# Shaping a minibinder for a KaiC-like protein

The target is a KaiC-like domain-containing protein from Thermococcus.

Target sequence: MSLSDLFNLLDGMKFGSTVIVENRAPLGAEAFLAVLLRYIREREIPVLVDDILDAFPLYVKHLNLMGINPNLSSVRVLKMGGNETAGNVVNRGRFDMDPNVYMNHYEKLFSSVAPEEEFINIVLGIDRLFVFQDNPLGIGTTLRAMKPIVTNRKRTAFYILESAIMENLRTRPLPALEDLATSVFELKQKGRMLIVSIIKDPSALRTNVNAIKVDLREVFSE

Starting binder: SDMFYAIEANFRIDAHKLNLDLTKKDIRLILKFIREWGKKFSKIEKKVRAKYSEDEAEKILDKIAKKMKKDYKKELKKFLKKNGIKIKNKDLF

Structure prediction before any mutation:
Amino acid sequence: MSLSDLFNLLDGMKFGSTVIVENRAPLGAEAFLAVLLRYIREREIPVLVDDILDAFPLYVKHLNLMGINPNLSSVRVLKMGGNETAGNVVNRGRFDMDPNVYMNHYEKLFSSVAPEEEFINIVLGIDRLFVFQDNPLGIGTTLRAMKPIVTNRKRTAFYILESAIMENLRTRPLPALEDLATSVFELKQKGRMLIVSIIKDPSALRTNVNAIKVDLREVFSE
Amino acid sequence: SDMFYAIEANFRIDAHKLNLDLTKKDIRLILKFIREWGKKFSKIEKKVRAKYSEDEAEKILDKIAKKMKKDYKKELKKFLKKNGIKIKNKDLF
């Protein structure tokens, strides 16, 4: 199992997909983000990163602590809230605890910066959003507002989140978020291996692929 | 307020992922400390936005946020010592 196996999985995904990447590994989210940015660069795919409440800067800080220093100068970022920056911030808005206010702002700003062509959208910090909207009405409103966004056929989105944060929320929103997605990947770490488990993926039924192992040393060789 | 929401979120993730060796009580104390600073900043933010245009307010608040972040880090260090809380990874905030 190798990095190329993960790239082949990504190559097989159709635009219009929404992927929830559920991290349970100490290094998993950061490693997957680094791999995904490398994939995007090698395939020359337009990218937009959504940075919710400094999630992107934090993951970049963690990568830097691991000795990984990705070149982010060409990575376009839509920043929602927070006070730190990473990448090339092309628009920004404020965070709001009211999900209707937040989602209205987000949708307008997203439309202003979304590529015209097919693109990958890396969404970082959806777990942070739910931390501050952790009540039945708030979560329901947010999930309902996400439905039109996930129908964008030009967009393949990767929502990278921390499973432990989601599971500690009173509303337990992860199953409902998973129902919204086309695919669900789970990240675990065993030694130096990142294990990408395919929990939900329509194409996996045809290919019989259940997991991909990536050597973290291969991620660090960039 | 955006800054301190992000600081709280960063702390929650780092406390989980970095094995900071914190008790549930320690985590609650730190979260309370962060939230109290967030309330202070929110009051300042409300006053500045009521008095200045959006563009002017953002410039003023950026300067205030930088100063408050420095003061916050200094006071957090004192707070942790006072409560006997030791953090294994110093890059938390």
């Amino acid at each position: 199992m190798s990095l190329s196996d993960l790239f082949n999985l990504l190559d097989g995904m159709k635009f219009g997909s929404t992927v929830i990447v559920e991290n349970r590994a100490p290094l998993g989210a950061e490693a997957f983000l680094a791999v995904l940015l490398r994939y995007i660069r090698e395939r020359e795919i337009p990218v937009l990163v959504d940075d919710i409440l400094d999630a992107f800067p934090l993951y970049v800080k963690h990568l830097n602590l691991m000795g990984i220093n990705p070149n982010l100068s060409s990575v376009r970022v839509l920043k929602m809230g927070g006070n730190e920056t990473a990448g090339n911030v092309v628009n920004r808005g404020r965070f709001d605890m009211d999900p209707n206010v937040y989602m209205n702002h987000y949708e307008k700003l997203f439309s202003s910066v979304a590529p015209e062509e097919e693109f990958i959208n890396i969404v970082l910090g959806i777990d942070r959003l739910f931390v501050f909207q952790d009540n039945p009405l708030g979560i329901g409103t947010t999930l309902r507002a996400m439905k039109p966004i996930v129908t964008n056929r030009k967009r393949t989105a990767f929502y990278i989140l921390e499973s432990a944060i989601m599971e500690n929320l009173r509303t337990r929103p992860l199953p409902a978020l998973e129902d919204l997605a086309t695919s669900v990947f789970e990240l675990k770490q065993k030694g130096r291996m990142l294990i990408v488990s395919i929990i939900k993926d329509p194409s996996a039924l045809r290919t019989n692929v259940n997991a991909i192992k990536v050597d973290l040393r291969e991620v660090f060789s960039e | 307020s955006d800054m301190f929401y992000a600081i709280e979120a960063n702390f929650r993730i780092d406390a989980h992922k970095l094995n900071l060796d914190l008790t549930k009580k320690d985590i609650r104390l730190i979260l309370k400390f962060i939230r109290e600073w967030g309330k202070k900043f929110s009051k300042i933010e409300k006053k500045v936005r009521a008095k200045y245009s959006e563009d002017e307010a953002e410039k003023i608040l950026d300067k205030i946020a930088k100063k408050m972040k420095k003061d916050y880090k200094k006071e957090l260090k004192k707070f942790l010592k006072k409560n006997g809380i030791k953090i294994k990874n110093k890059d938390l905030f």

Every structure and binding effect here, however plausible, is computed rather than measured.

## Helix 1 and the target's charged surface

How does E8H/D14R/K17R/L92I alter the interaction with the target?

Prediction: It weakens it. In binder helix 1, R14 keeps the hydrogen bond to target H62, and both new arginines form salt bridges with target E30. However, binder Y5 loses target L53 and binder I13 loses target L58, which may outweigh the gains.

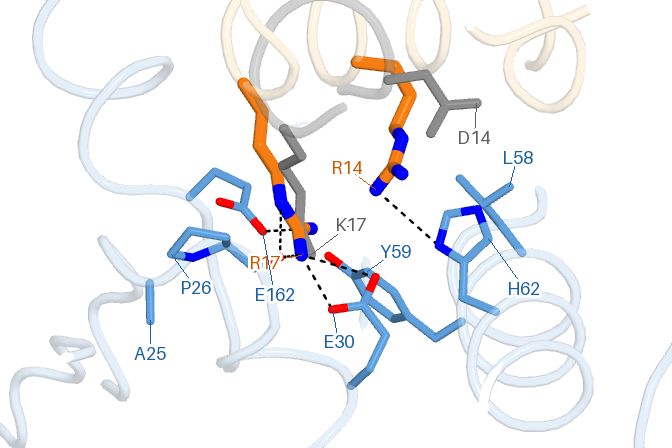
K17R and D14R near target P26, E30, H62 and E162, with old side chains gray, new ones orange and target residues blue. Throughout, dashed lines are the polar contacts of just the one model drawn; a bond that most other predictions lack is treated as absent in the text.

Does I13V/D14S/D91W/L92A cost any binding?

Prediction: No, binding roughly holds. S14 gives up the hydrogen bond to target H62, V13 trades target L58 for R128 and I165, and W91, in the binder's tail, meets target L65. Gains and losses may cancel, and the starting design stays.

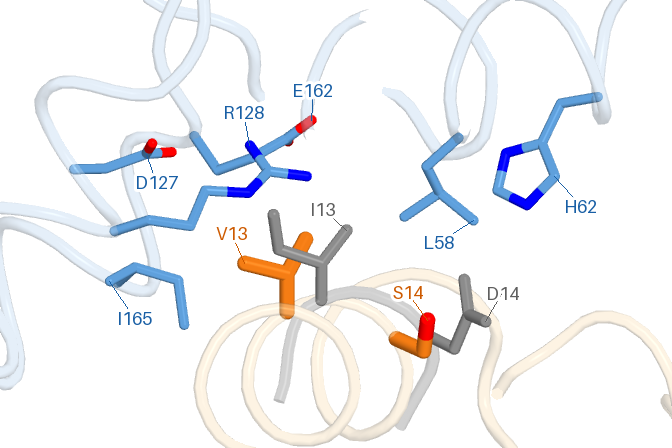
I13V and D14S beside target L58, H62, R128 and I165.

Is D2S/A9M/N10D/I13T likely to gain or lose affinity?

Prediction: Likely to gain. Where A9 touched only target R128, the longer M9 also reaches hydrophobic V131, F132 and I165. D10 turns a hydrogen bond with target R128 into a salt bridge, despite nearby target D54, and T13 adds a hydrogen bond to that arginine. S2 bonds to the backbone of target G82 instead of F95. Any of these could contribute, and all four carry forward in the best design so far.

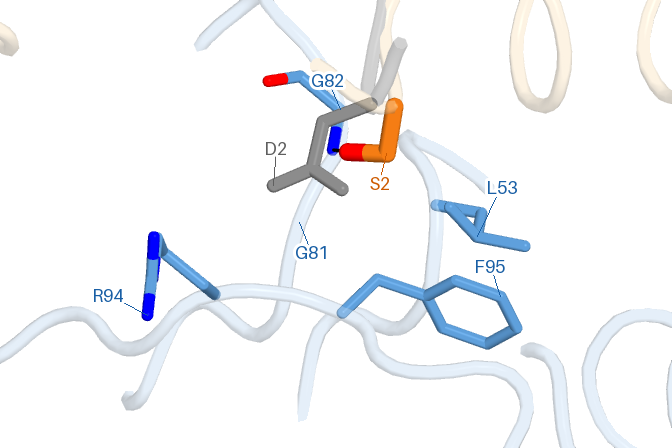
D2S beside target G81, G82, R94 and F95.

True or false: M9L/D14E/K17F/R49I makes a weaker binder?

Prediction: True, much weaker. Uncharged F17 cannot keep lysine's salt bridges to target E30 and E162, a plausible cause. L9 also falls short of target I165, and I49, in helix 2, lets go of target R94.

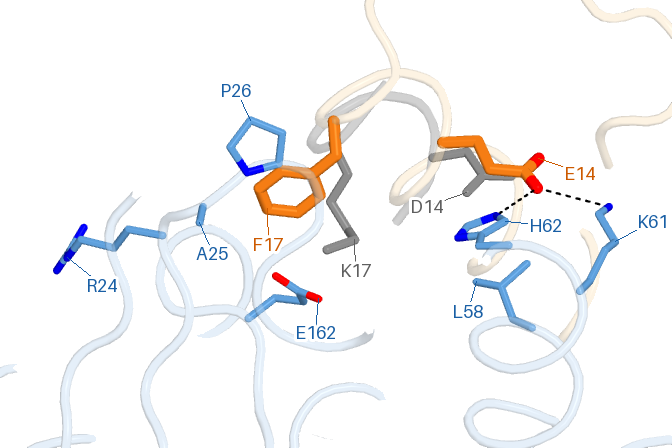
K17F and D14E near target P26, K61, H62 and E162.

What is the verdict on M3E/D10N/H16Y/K17R?

Prediction: Unfavourable; binding goes down. Y16 adds target I165 and R17 keeps its salt bridges, but N10 offers target R128 only a neutral hydrogen bond. That may matter, as may the broken salt bridge between binder K69 and target E84.

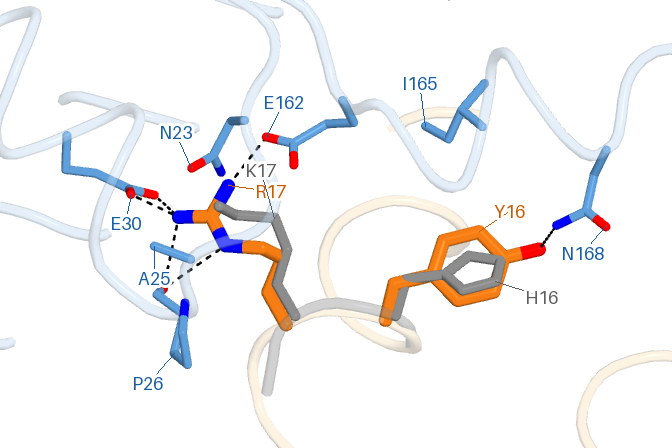
K17R and H16Y near target P26, E30, E162 and I165.

## Around the target's hydrophobic patch

What does A6I/D14A/L92M/F93M do to the interaction?

Prediction: It greatly diminishes it. I6 adds bulk against target L53 and D54 and reaches G82, while binder S2 and M3 lose packing, which suggests crowding. A14 drops the bond to target H62, though the roughly neutral D14S variant did too.

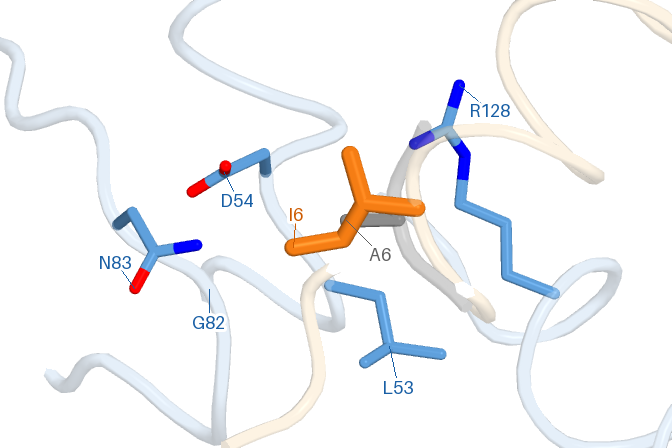
A6I beside target L53, D54 and G82.

Is there a binding cost to S2E/E8W/M9N/L92G?

Prediction: Yes, binding falls. The binder sits differently, with W8 taking over target V131, F132 and I165 from M9, while polar N9 hydrogen-bonds to target R128. Covering that patch from the neighbouring position apparently does not compensate.

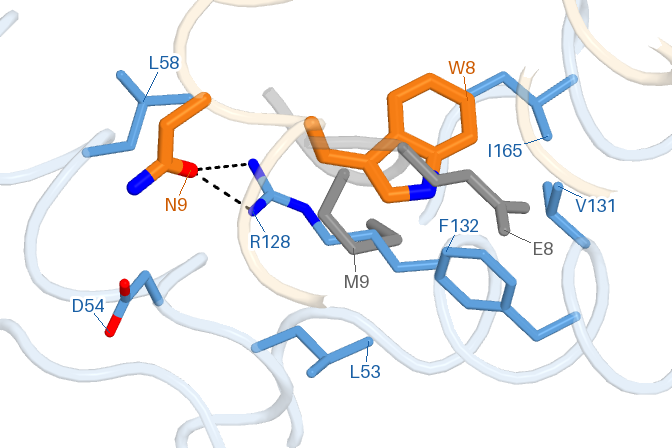
M9N and E8W near target R128, V131, F132 and I165, with the old binder overlaid on the new pose.

Should M3Q/D14N/K17R/E54D gain or lose affinity?

Prediction: It probably loses affinity. The helix 1 substitutions all keep their contacts. In helix 3, however, the binder's shorter D54 no longer pairs with target R94, and binder K69 loses target E84, so these outlying salt bridges may count.

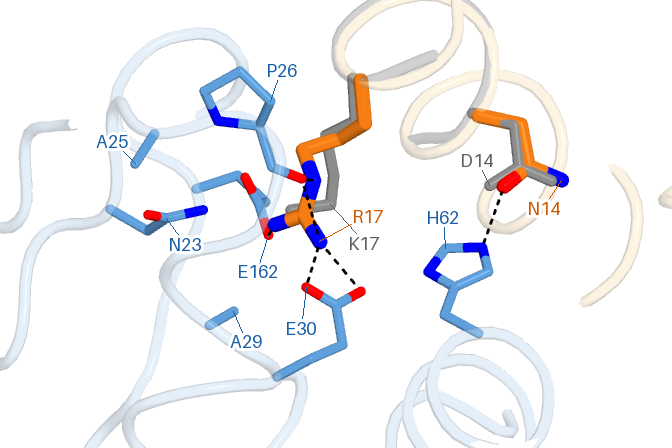
K17R and D14N near target P26, E30, H62 and E162.

True or false: Y5F/M9F/D14K/R49W weakens binding?

Prediction: True, severely. The binder cannot be placed reliably, so no new contacts explain the drop. Rigid F9 may fit the hydrophobic patch less well than flexible methionine, but that is a guess.

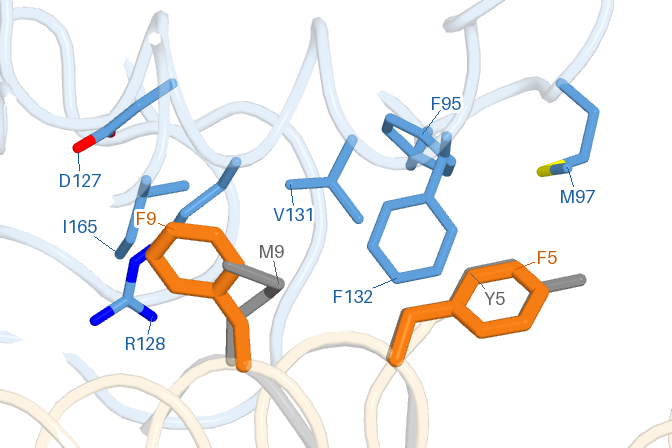
M9F and Y5F with target F95, M97, V131 and F132.

How should we judge S2D/T13I/L18A/D26E?

Prediction: Unfavourable; binding declines. D2 bonds to the backbones of target G82 and F95, and I13 gains packing but cannot hydrogen-bond to target R128. Threonine's hydroxyl may be worth more, although A18 also loses a faint contact with target H62.

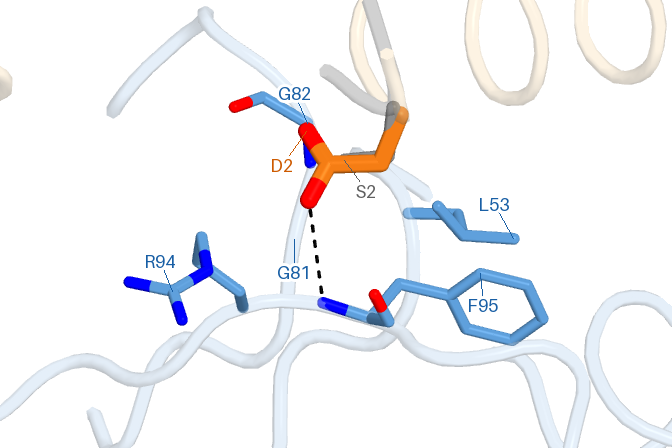
S2D beside target G81, G82 and F95.

How does S2H/M9E/R49E/E58D change the interaction?

Prediction: It weakens it sharply. No dependable bound arrangement emerges. One possible cause is E9, which puts a charge where methionine lay against target V131, F132 and I165.

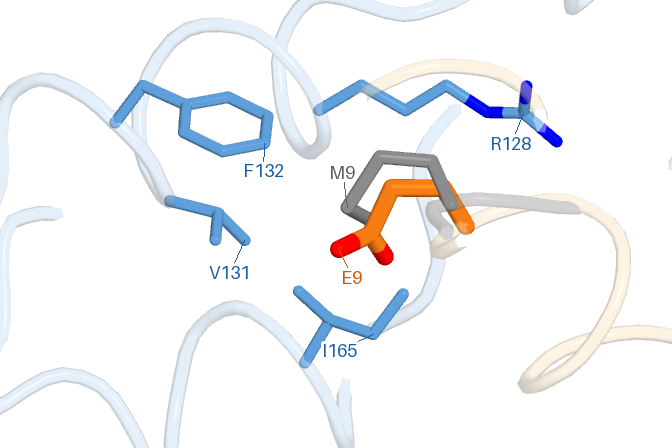
M9E with target R128, V131, F132 and I165.

Does Y5L/A6W/E8L/K69R sacrifice any binding?

Prediction: Yes, a great deal. The binder repositions, and L5 keeps only target L53, losing F95, M97 and F132. Neither W6 nor R69 finds a lasting partner. Tryptophan may be too large for alanine's place against target L53 and D54.

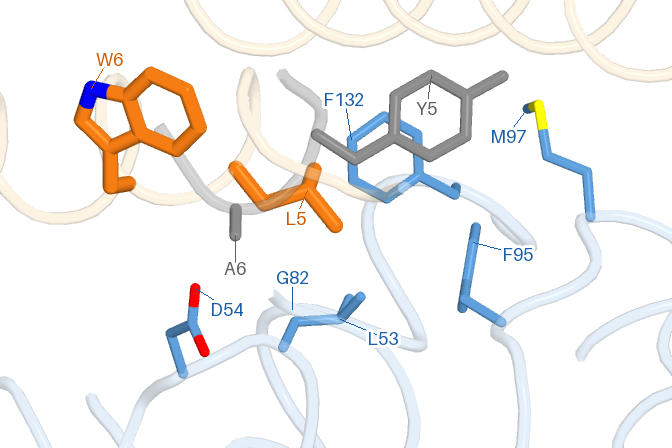
Y5L and A6W near target L53, D54, F95 and F132.

## The ends of helix 1 and the adjoining loop

Is affinity likely to rise or fall with R12E/T13S/D14K/K17V?

Prediction: Likely to fall steeply. The binder's placement is too uncertain to read contacts from. Valine cannot replace K17's salt bridges to target E30 and E162, and the two charge reversals may add to the damage.

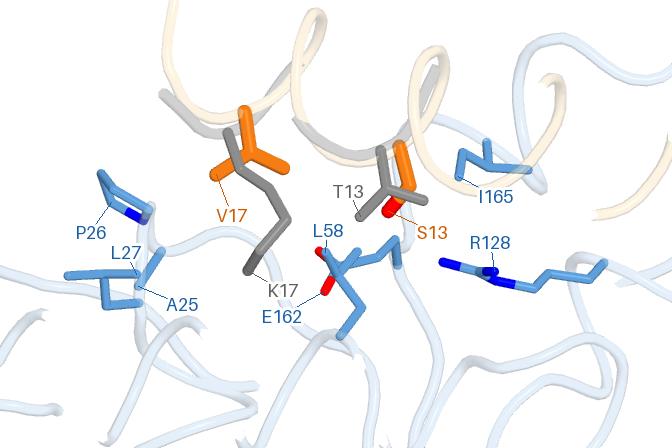
K17V and T13S near target P26, R128 and E162, with the variant overlaid on the earlier pose.

True or false: S1G/L20R/K24S/L80A reduces binding?

Prediction: False, binding strengthens. In the loop after helix 1, R20 rests against target P26, where leucine had no stable contact. The other substituted residues stay off the target. Binder T13 gains target E162, while binder Y5 loses target L53. These modest changes do not clearly explain the gain, and R20 cannot take sole credit. All four substitutions join the best design so far.

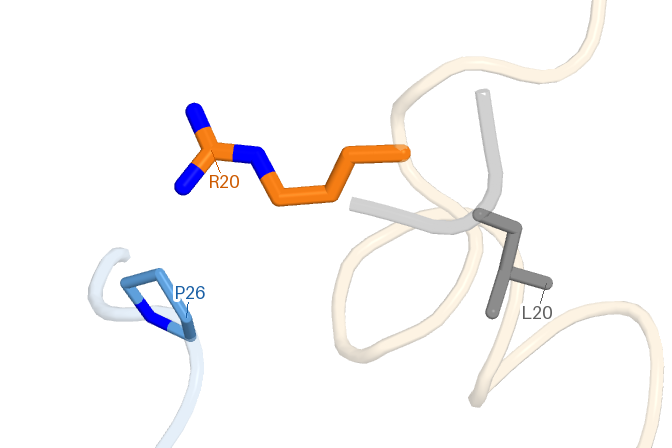
L20R beside target P26, with the old binder overlaid on the new pose.

What verdict does Y5D/E8L/R12H/L92A earn?

Prediction: Strongly unfavourable; binding drops. D5 abandons target F95, M97 and F132 for the backbone of G82. The binder shifts, and its M9 loses target I165, suggesting that the tyrosine ring helped seat the helix.

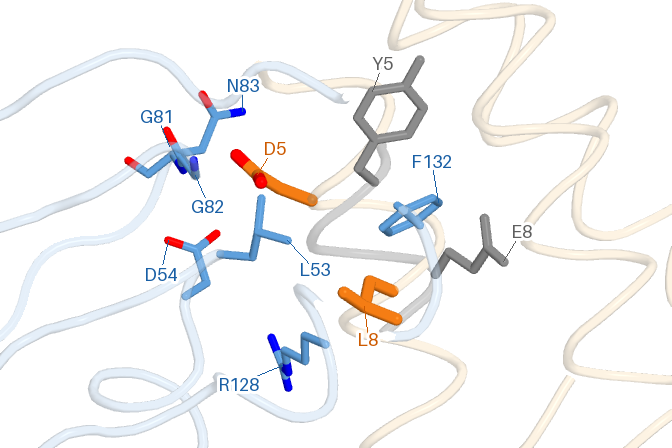
Y5D and E8L near target L53, G82 and F132.

How does A6R/E8I/R20N/E54R affect the interaction?

Prediction: It is greatly diminished. Without a trustworthy bound structure, the cause is uncertain. R6 may crowd alanine's small site, and binder R54 puts a positive charge where glutamate paired with target R94.

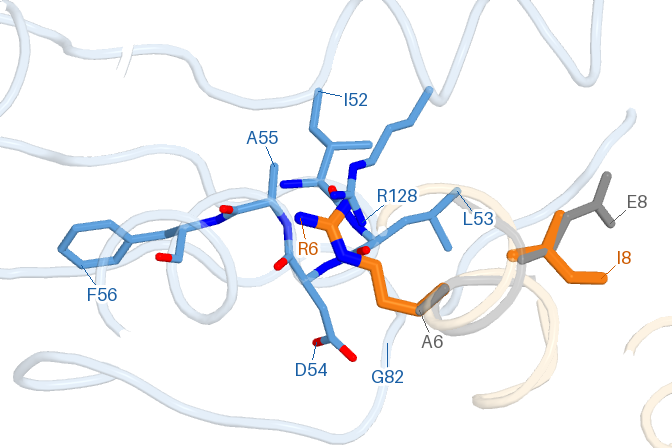
A6R and E8I near target L53, D54 and R128, with the variant overlaid on the earlier pose.

## What this target wants

The best design overall combines D2S/A9M/N10D/I13T with S1G/L20R/K24S/L80A. Its interface is confidently modelled, and it is predicted to bind better than the start.

Final binder: GSMFYAIEMDFRTDAHKLNRDLTSKDIRLILKFIREWGKKFSKIEKKVRAKYSEDEAEKILDKIAKKMKKDYKKELKKFAKKNGIKIKNKDLF

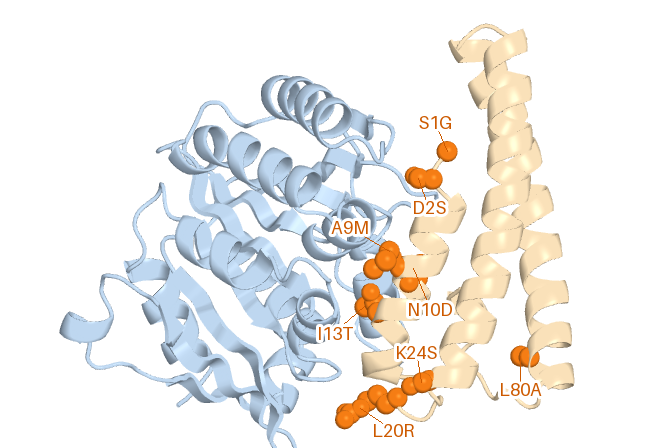
The final complex, with the target pale blue, the binder pale orange and side chains changed from the start as orange spheres.

The predictions favor an interface carried by helix 1, though substitutions always came in groups, so each preference is an inference. The hydrophobic part needs an aromatic Y5 against target F95, M97 and F132, a small A6 against target L53 and D54, and a flexible M9 across target V131, F132 and I165.

Further along, they favor acidic D10 and hydroxyl-bearing T13 around target R128, and K17 between target E30 and E162. Binder D14 bonds to target H62, although one variant tolerates serine there. At the edges, binder S2, R20, E54 and K69 may help by meeting target G82, P26, R94 and E84, respectively.

The predictions argue against bulk at binder position 6 and against replacing Y5, M9 or K17. Every variant that does either is expected to bind more weakly, even when the swap is as mild as K17R.